The binder covers an exposed β-strand on LptC, a periplasmic protein of the lipopolysaccharide export system, here from Methylococcus, along with part of the neighboring sheet. The structures and binding changes described here all come from computation, not measurement.

Target sequence: MALGSTWYAQRIKPKEDGEASAEQGTVDYFSINIRRTSLDESGKARNLLVAPVLTHYIDDDRTDLKAPVYTMFSKEDNPPWVVSSEHGTLRPDGTIALEGAVLIQREADRNGRAIRVMTSNAVVDPKRDYAETADHVEVVSDPDFLSGNGAQVHFGDQLKITILSNVRRKHDVR

Starting minibinder: MKFILQESDVRDIILKALPIVKEELKKMPEGEERPLTIPVPVDGEEVEVNIKMRREPDKLRVLMELRGPNFLSESIFILPL

Co-folded model of the target and the binder:
Amino acid sequence: MALGSTWYAQRIKPKEDGEASAEQGTVDYFSINIRRTSLDESGKARNLLVAPVLTHYIDDDRTDLKAPVYTMFSKEDNPPWVVSSEHGTLRPDGTIALEGAVLIQREADRNGRAIRVMTSNAVVDPKRDYAETADHVEVVSDPDFLSGNGAQVHFGDQLKITILSNVRRKHDVR
Amino acid sequence: MKFILQESDVRDIILKALPIVKEELKKMPEGEERPLTIPVPVDGEEVEVNIKMRREPDKLRVLMELRGPNFLSESIFILPL
């Protein structure tokens, strides 16, 4: 997977409208257009975290993200898993608390159908390629639909989703 | 490989770089852009902090890249004067 020249355009300076909460609290630093890439042993990107705004608050050592997008690249030729939300918090243990609406998705390719998981308030653990939520979850992989309350998601070449309760399934074939 | 740059490490790197950036700011007229490279040790590894800073009328705009053996972080800092 190439990370080449398209990355440069994402580093152009936004206007001075980086909306940090600087006037509200004890911010010790504020940054915009963050891109954090972890690499595998061969030097290829393994994970990518992108957000337009990052704010760090000194009082509770909290690192907040606006509109974070977390991408997990496959070692094979599968499309990446992409996780996004309205807000996020980077926790000291390396997990990412995603807040508000959360979308987990992978595009279709020759190996499988597109998958979209819609939920809210999820926690992602990059070390385990894992996410969980206690909220309502809807999983769409046309023509299949699955919903329920709470989910545990293991990312990988095959996605494993466990819906915790109130499971409802639909197969929309005409 | 287990070199993982934690958020607290990123914070610590930024706090180590800030005095150096502020010292360079004293030498910069408005509108000037200046590069700076700071090596920072973290847990026996060296993180290379590459900085491009520009003095604006009411703020300092800093493009910062943290480069380690299996890690790359890029962002723009907006610092008040």

The binder's fourth strand pairs with that target strand, with backbone hydrogen bonds running from binder Asn70, Leu72, Glu74 and Ile76 to target Leu39, Thr37, Arg35 and Ile32, respectively. Its first helix lies across the sheet, where Glu7 forms a salt bridge with target Arg36, Arg11 forms one with target Asp61, and Ile14 rests on target Tyr29. All mutations are in the binder, and each round builds on the best design so far.

In round one, I76K is predicted to weaken binding to the target. Both side chains lie against target Ile32, and the backbone hydrogen bond stays. The contacts don't explain the loss, though a branched hydrophobe plausibly suits an isoleucine neighbor better than a flexible, charged lysine does. The starting design stays.

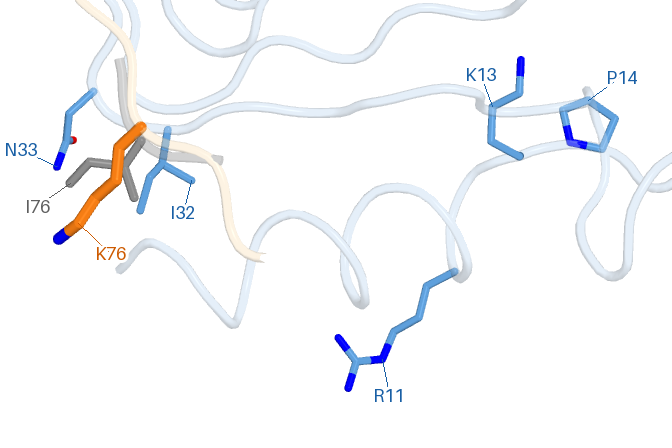
I76K beside target Ile32 and Asn33, with the old side chain in gray, the new one in orange and target residues in blue. These views use one predicted model apiece and draw its polar contacts as dashes; some don't hold up in repeat predictions, and the text doesn't count them.

According to the prediction, combining P19S, N70Y and I76K in round two makes the binder better at holding the target. Tyr70 keeps the backbone bond to target Leu39 and adds packing against target Asp40, while binder Lys22 picks up target Tyr8. Position 19 has no lasting contact either way, and position 76 keeps the same contacts. Since I76K loses on its own, the gain probably comes from one or both of its companions. All three carry forward.

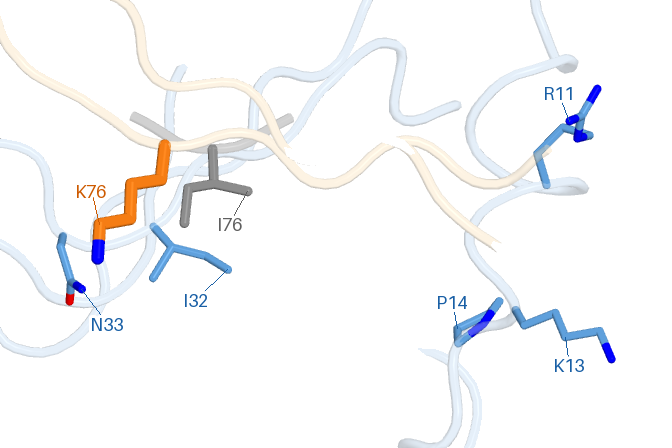
I76K as made in round two, near target Ile32 and Asn33.

After L81Y in round three, the binder is expected to have about the same affinity as the best design so far. Leu81 has a backbone hydrogen bond to the target's Arg11, whereas Tyr81 makes no stable contact, so that terminal bond seems to count for little. The leucine stays.

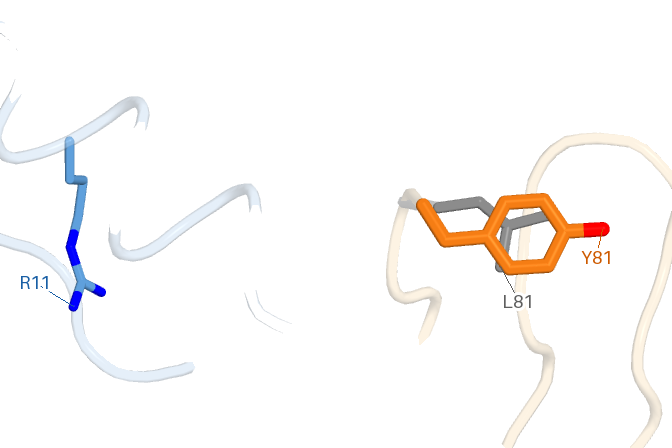
L81Y near the target's Arg11.

With K22R, Y70G and P80E in round four, predicted affinity slips. Gly70 retains the backbone bond but has no side chain to lay against target Asp40, and Glu80 loses the proline's contact with target Arg11. Arg22 still touches target Trp7 but trades Tyr8 for a hydrogen bond to Ser5, and binder Leu18 moves from target Tyr29 to Trp7. The result fits a useful role for Tyr70 without isolating it, and none of the three is kept.

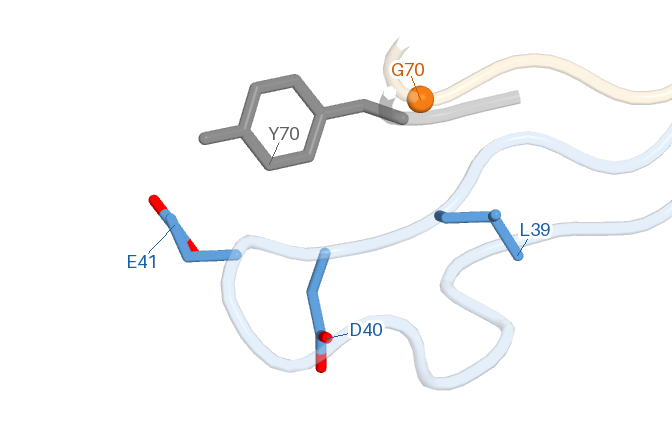
Y70G beside target Leu39, Asp40 and Glu41.

Adding S73E in round five should make the modelled binding tighter. Ser73 hydrogen-bonds to target Arg36, while Glu73 forms a salt bridge with it and also reaches target Ile34. That arginine now has two acidic binder partners, Glu7 and Glu73, and the better charge match is the likely source of the gain. S73E is kept.

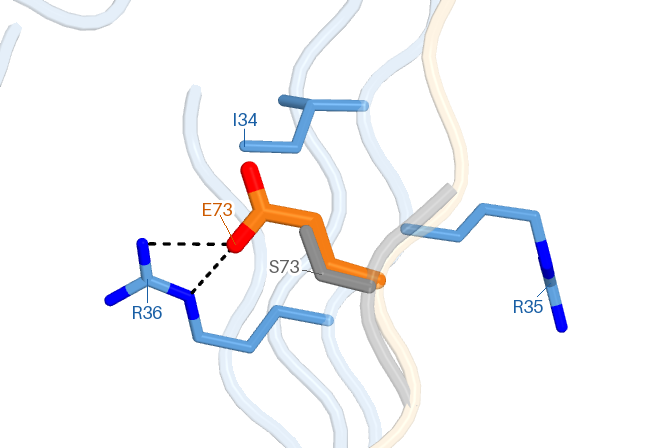
S73E alongside target Ile34, Arg35 and Arg36.

F71A, in round six, is predicted to come out far behind the best design so far. Phenylalanine and alanine both only graze target Thr37 and Leu39, so direct contacts don't account for it. The binder does shift on the target: its Glu7 leaves target Pro92, its Lys22 leaves target Trp7, and its Lys2 gains a salt bridge with target Glu41. The ring may support the binder's own structure at the start of the pairing strand. Phe71 stays.

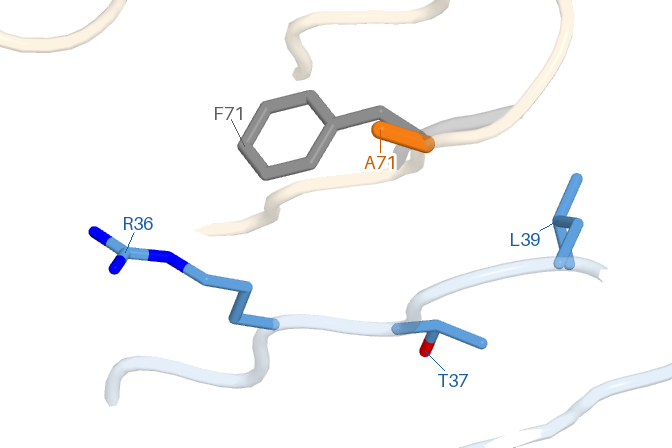
F71A near target Arg36, Thr37 and Leu39.

In round seven, E7Y, L72I and F77L together are predicted to weaken binding severely. Tyr7 spreads over target His56, Asp61, Thr63, Leu90 and Pro92 but gives up the salt bridge to Arg36. Ile72 keeps its backbone bond and adds contact with target Leu39, while Leu77 touches target Tyr29 instead of Phe30 and Ser31. The binder also shifts position. The lost charge pair and the lost aromatic ring are both suspects, and the new packing evidently fails to compensate. The set is dropped.

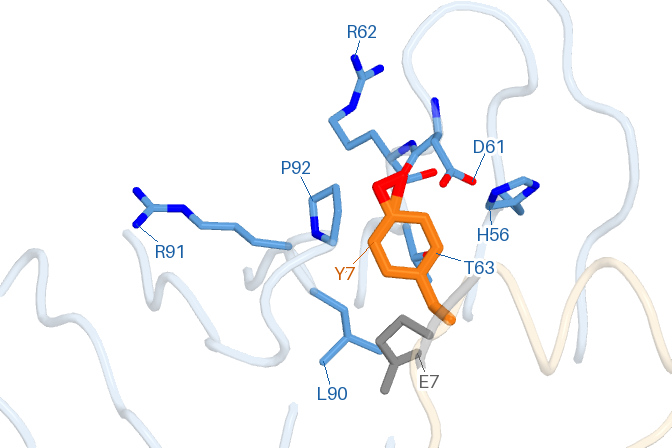
E7Y among target His56, Asp61, Thr63, Leu90 and Pro92.

The prediction for round eight is that K22Q, L72F and F77I make the binder much worse at holding the target. Gln22 loses touch with target Trp7, Phe72 keeps the backbone bond to target Thr37, and Ile77 retains target Ser31 but loses Phe30. This round and the previous one both replace Leu72 and Phe77, so either or both may matter, though neither is tested alone. These mutations are dropped too.

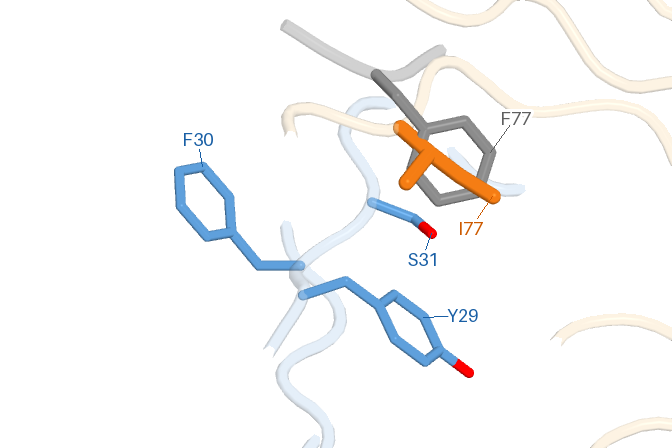
F77I beside target Tyr29, Phe30 and Ser31.

After Q6K in round nine, computed affinity is roughly on par with the best design so far. Gln6 only brushes target Pro92, and Lys6 has no consistent partner. Binder Glu7, Lys22 and Tyr70 also lose their packing on target Pro92, Trp7 and Glu41, respectively, which suggests those contacts are minor. Gln6 stays.

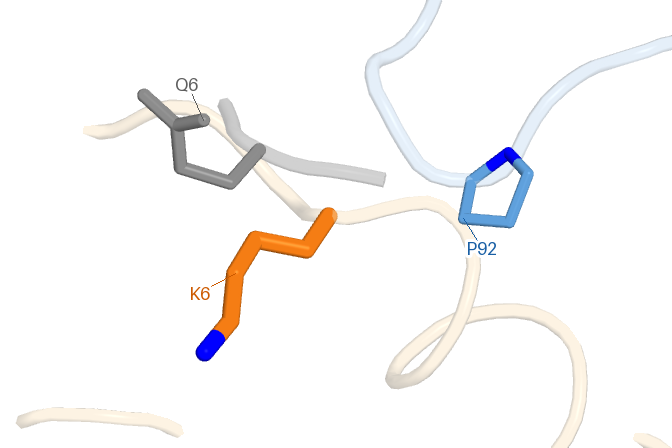
Q6K near target Pro92.

With S75H in round ten, predicted affinity climbs. Ser75 touches only target Ile34, while His75 keeps that contact and also packs against and hydrogen-bonds to target Ser31. A ring with polar nitrogens seems well suited to a spot flanked by a hydrophobe and a hydroxyl. Elsewhere, binder Glu74 gains packing on target Arg35, while Glu73 and Lys22 let go of target Ile34 and Trp7. S75H carries forward.

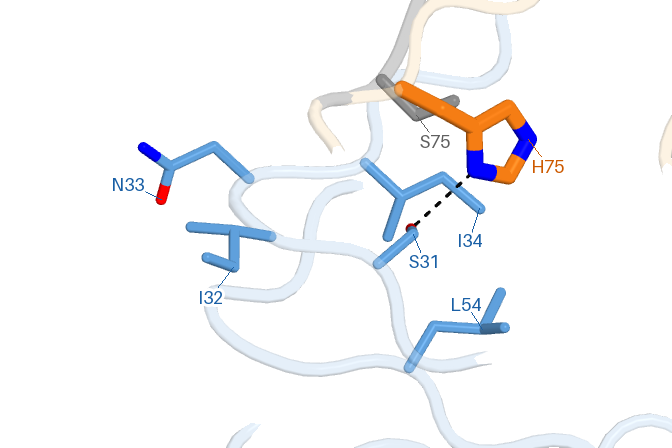
S75H with target Ser31, Ile34 and Leu54.

Adding E48R in round eleven should leave modelled binding essentially unchanged. Position 48 is on the binder's second strand, and neither side chain engages the target, which is probably why reversing the charge does so little. It is not adopted.

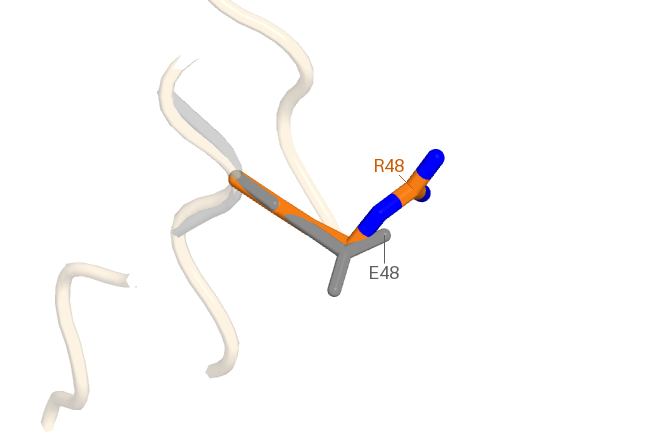
E48R, with no target residue close enough to be drawn.

K2P, V10I and D12N, in round twelve, are predicted to come out about level with the best design so far. Pro2 gains only a faint contact with target Glu41, position 10 skims target Arg36 as before, and position 12 stays out of contact. Binder Glu7 picks up target Leu90 with no apparent benefit. None is kept.

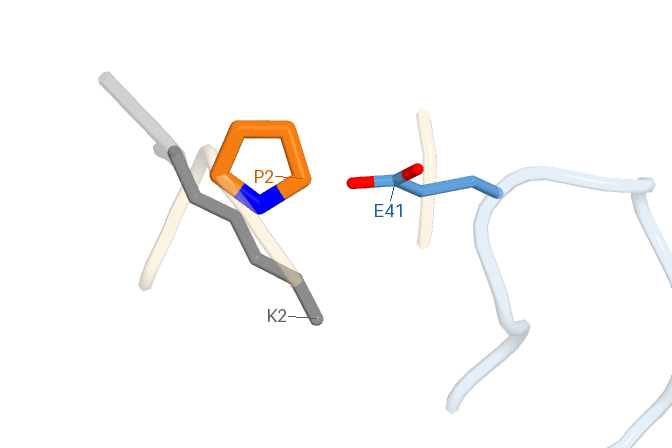
K2P near target Glu41.

In round thirteen, V10I alone is predicted to leave binding about where it is. Isoleucine, like valine, only just reaches target Arg36, so the extra carbon appears to add nothing useful. Val10 stays.

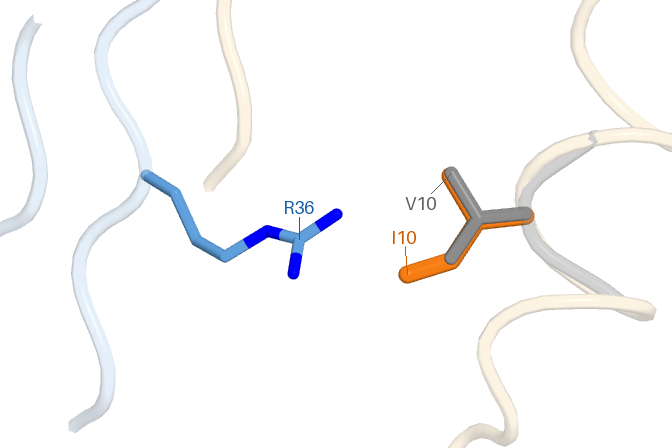
V10I near target Arg36.

By the prediction, R11F, L15I and I78L in round fourteen loosen the binder's hold. Phe11 packs on target His56 and Thr63 but cannot replace the arginine's salt bridge with Asp61. Ile15 covers target Asp28 and Tyr29 as leucine does, Leu78 makes fuller contact with target Ile32, and binder Glu7 gains target Leu90. The missing salt bridge is the likeliest cause, though it isn't isolated. The set is dropped.

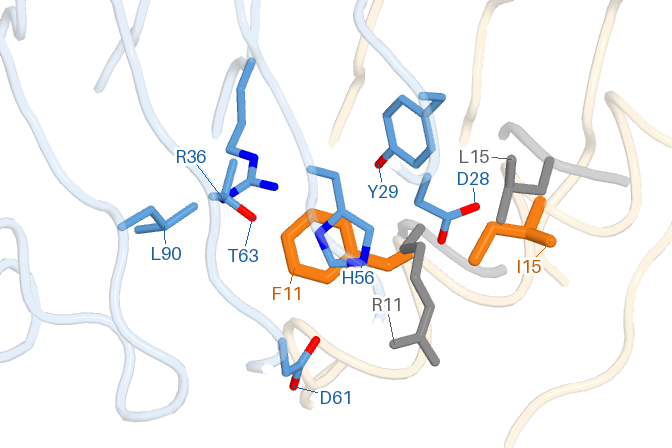
R11F and L15I with target Asp28, Tyr29, His56, Asp61 and Thr63.

After L66I in round fifteen, expected affinity is much the same. This position on the binder's third strand makes no persistent target contact with either residue, and the conservative swap appears to be tolerated. Leu66 stays.

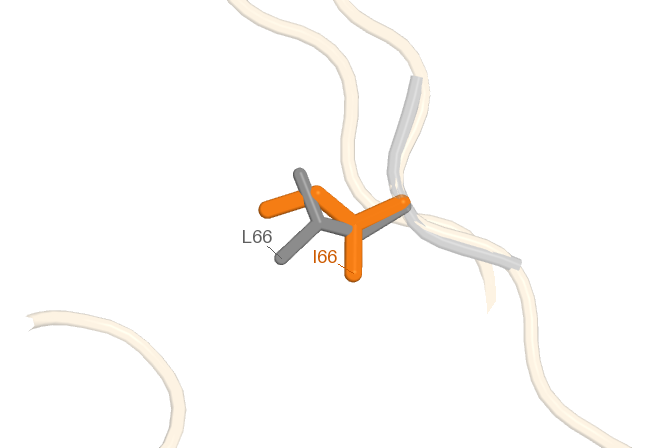
L66I, with the old binder laid onto the new pose and no target residue close enough to be drawn.

The best design overall is the one from round ten, carrying P19S, N70Y, I76K, S73E and S75H. It has a confidently modelled interface and is predicted to bind far better than the starting design.

Final sequence: MKFILQESDVRDIILKALSIVKEELKKMPEGEERPLTIPVPVDGEEVEVNIKMRREPDKLRVLMELRGPYFLEEHKFILPL

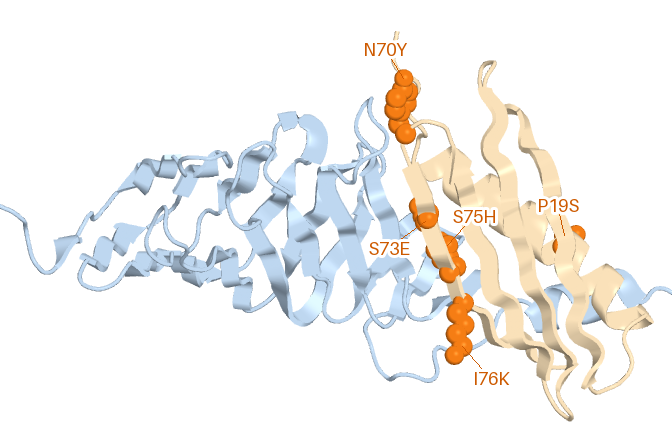
The final complex, with the target in pale blue, the binder in pale orange and side chains that differ from the start as orange spheres.

For this target, the predictions favor a binder strand that pairs through positions 70, 72, 74 and 76, with side chains matched to the surface alongside. The clearest gains come from glutamate at 73, facing target Arg36, and histidine at 75, bridging target Ser31 and Ile34. Binder Glu74 also forms a salt bridge with target Arg35 in the final model. Isoleucine beats lysine at 76 in the one direct comparison, even though lysine remains in the final design.

On the helix, the predictions favor keeping an acid at 7 for target Arg36, a base at 11 for target Asp61, and hydrophobes at 14, 15 and 18 over target Tyr29. Tyrosine at 70, leucine at 72 and phenylalanine at 77 also look worth keeping, although the evidence for these and for the helix comes only from grouped mutations or modelled contacts. Avoid cutting Phe71 down to alanine, be wary of trading salt bridges for aromatic bulk, and expect little from peripheral swaps like those at 6, 10, 48, 66 and 81.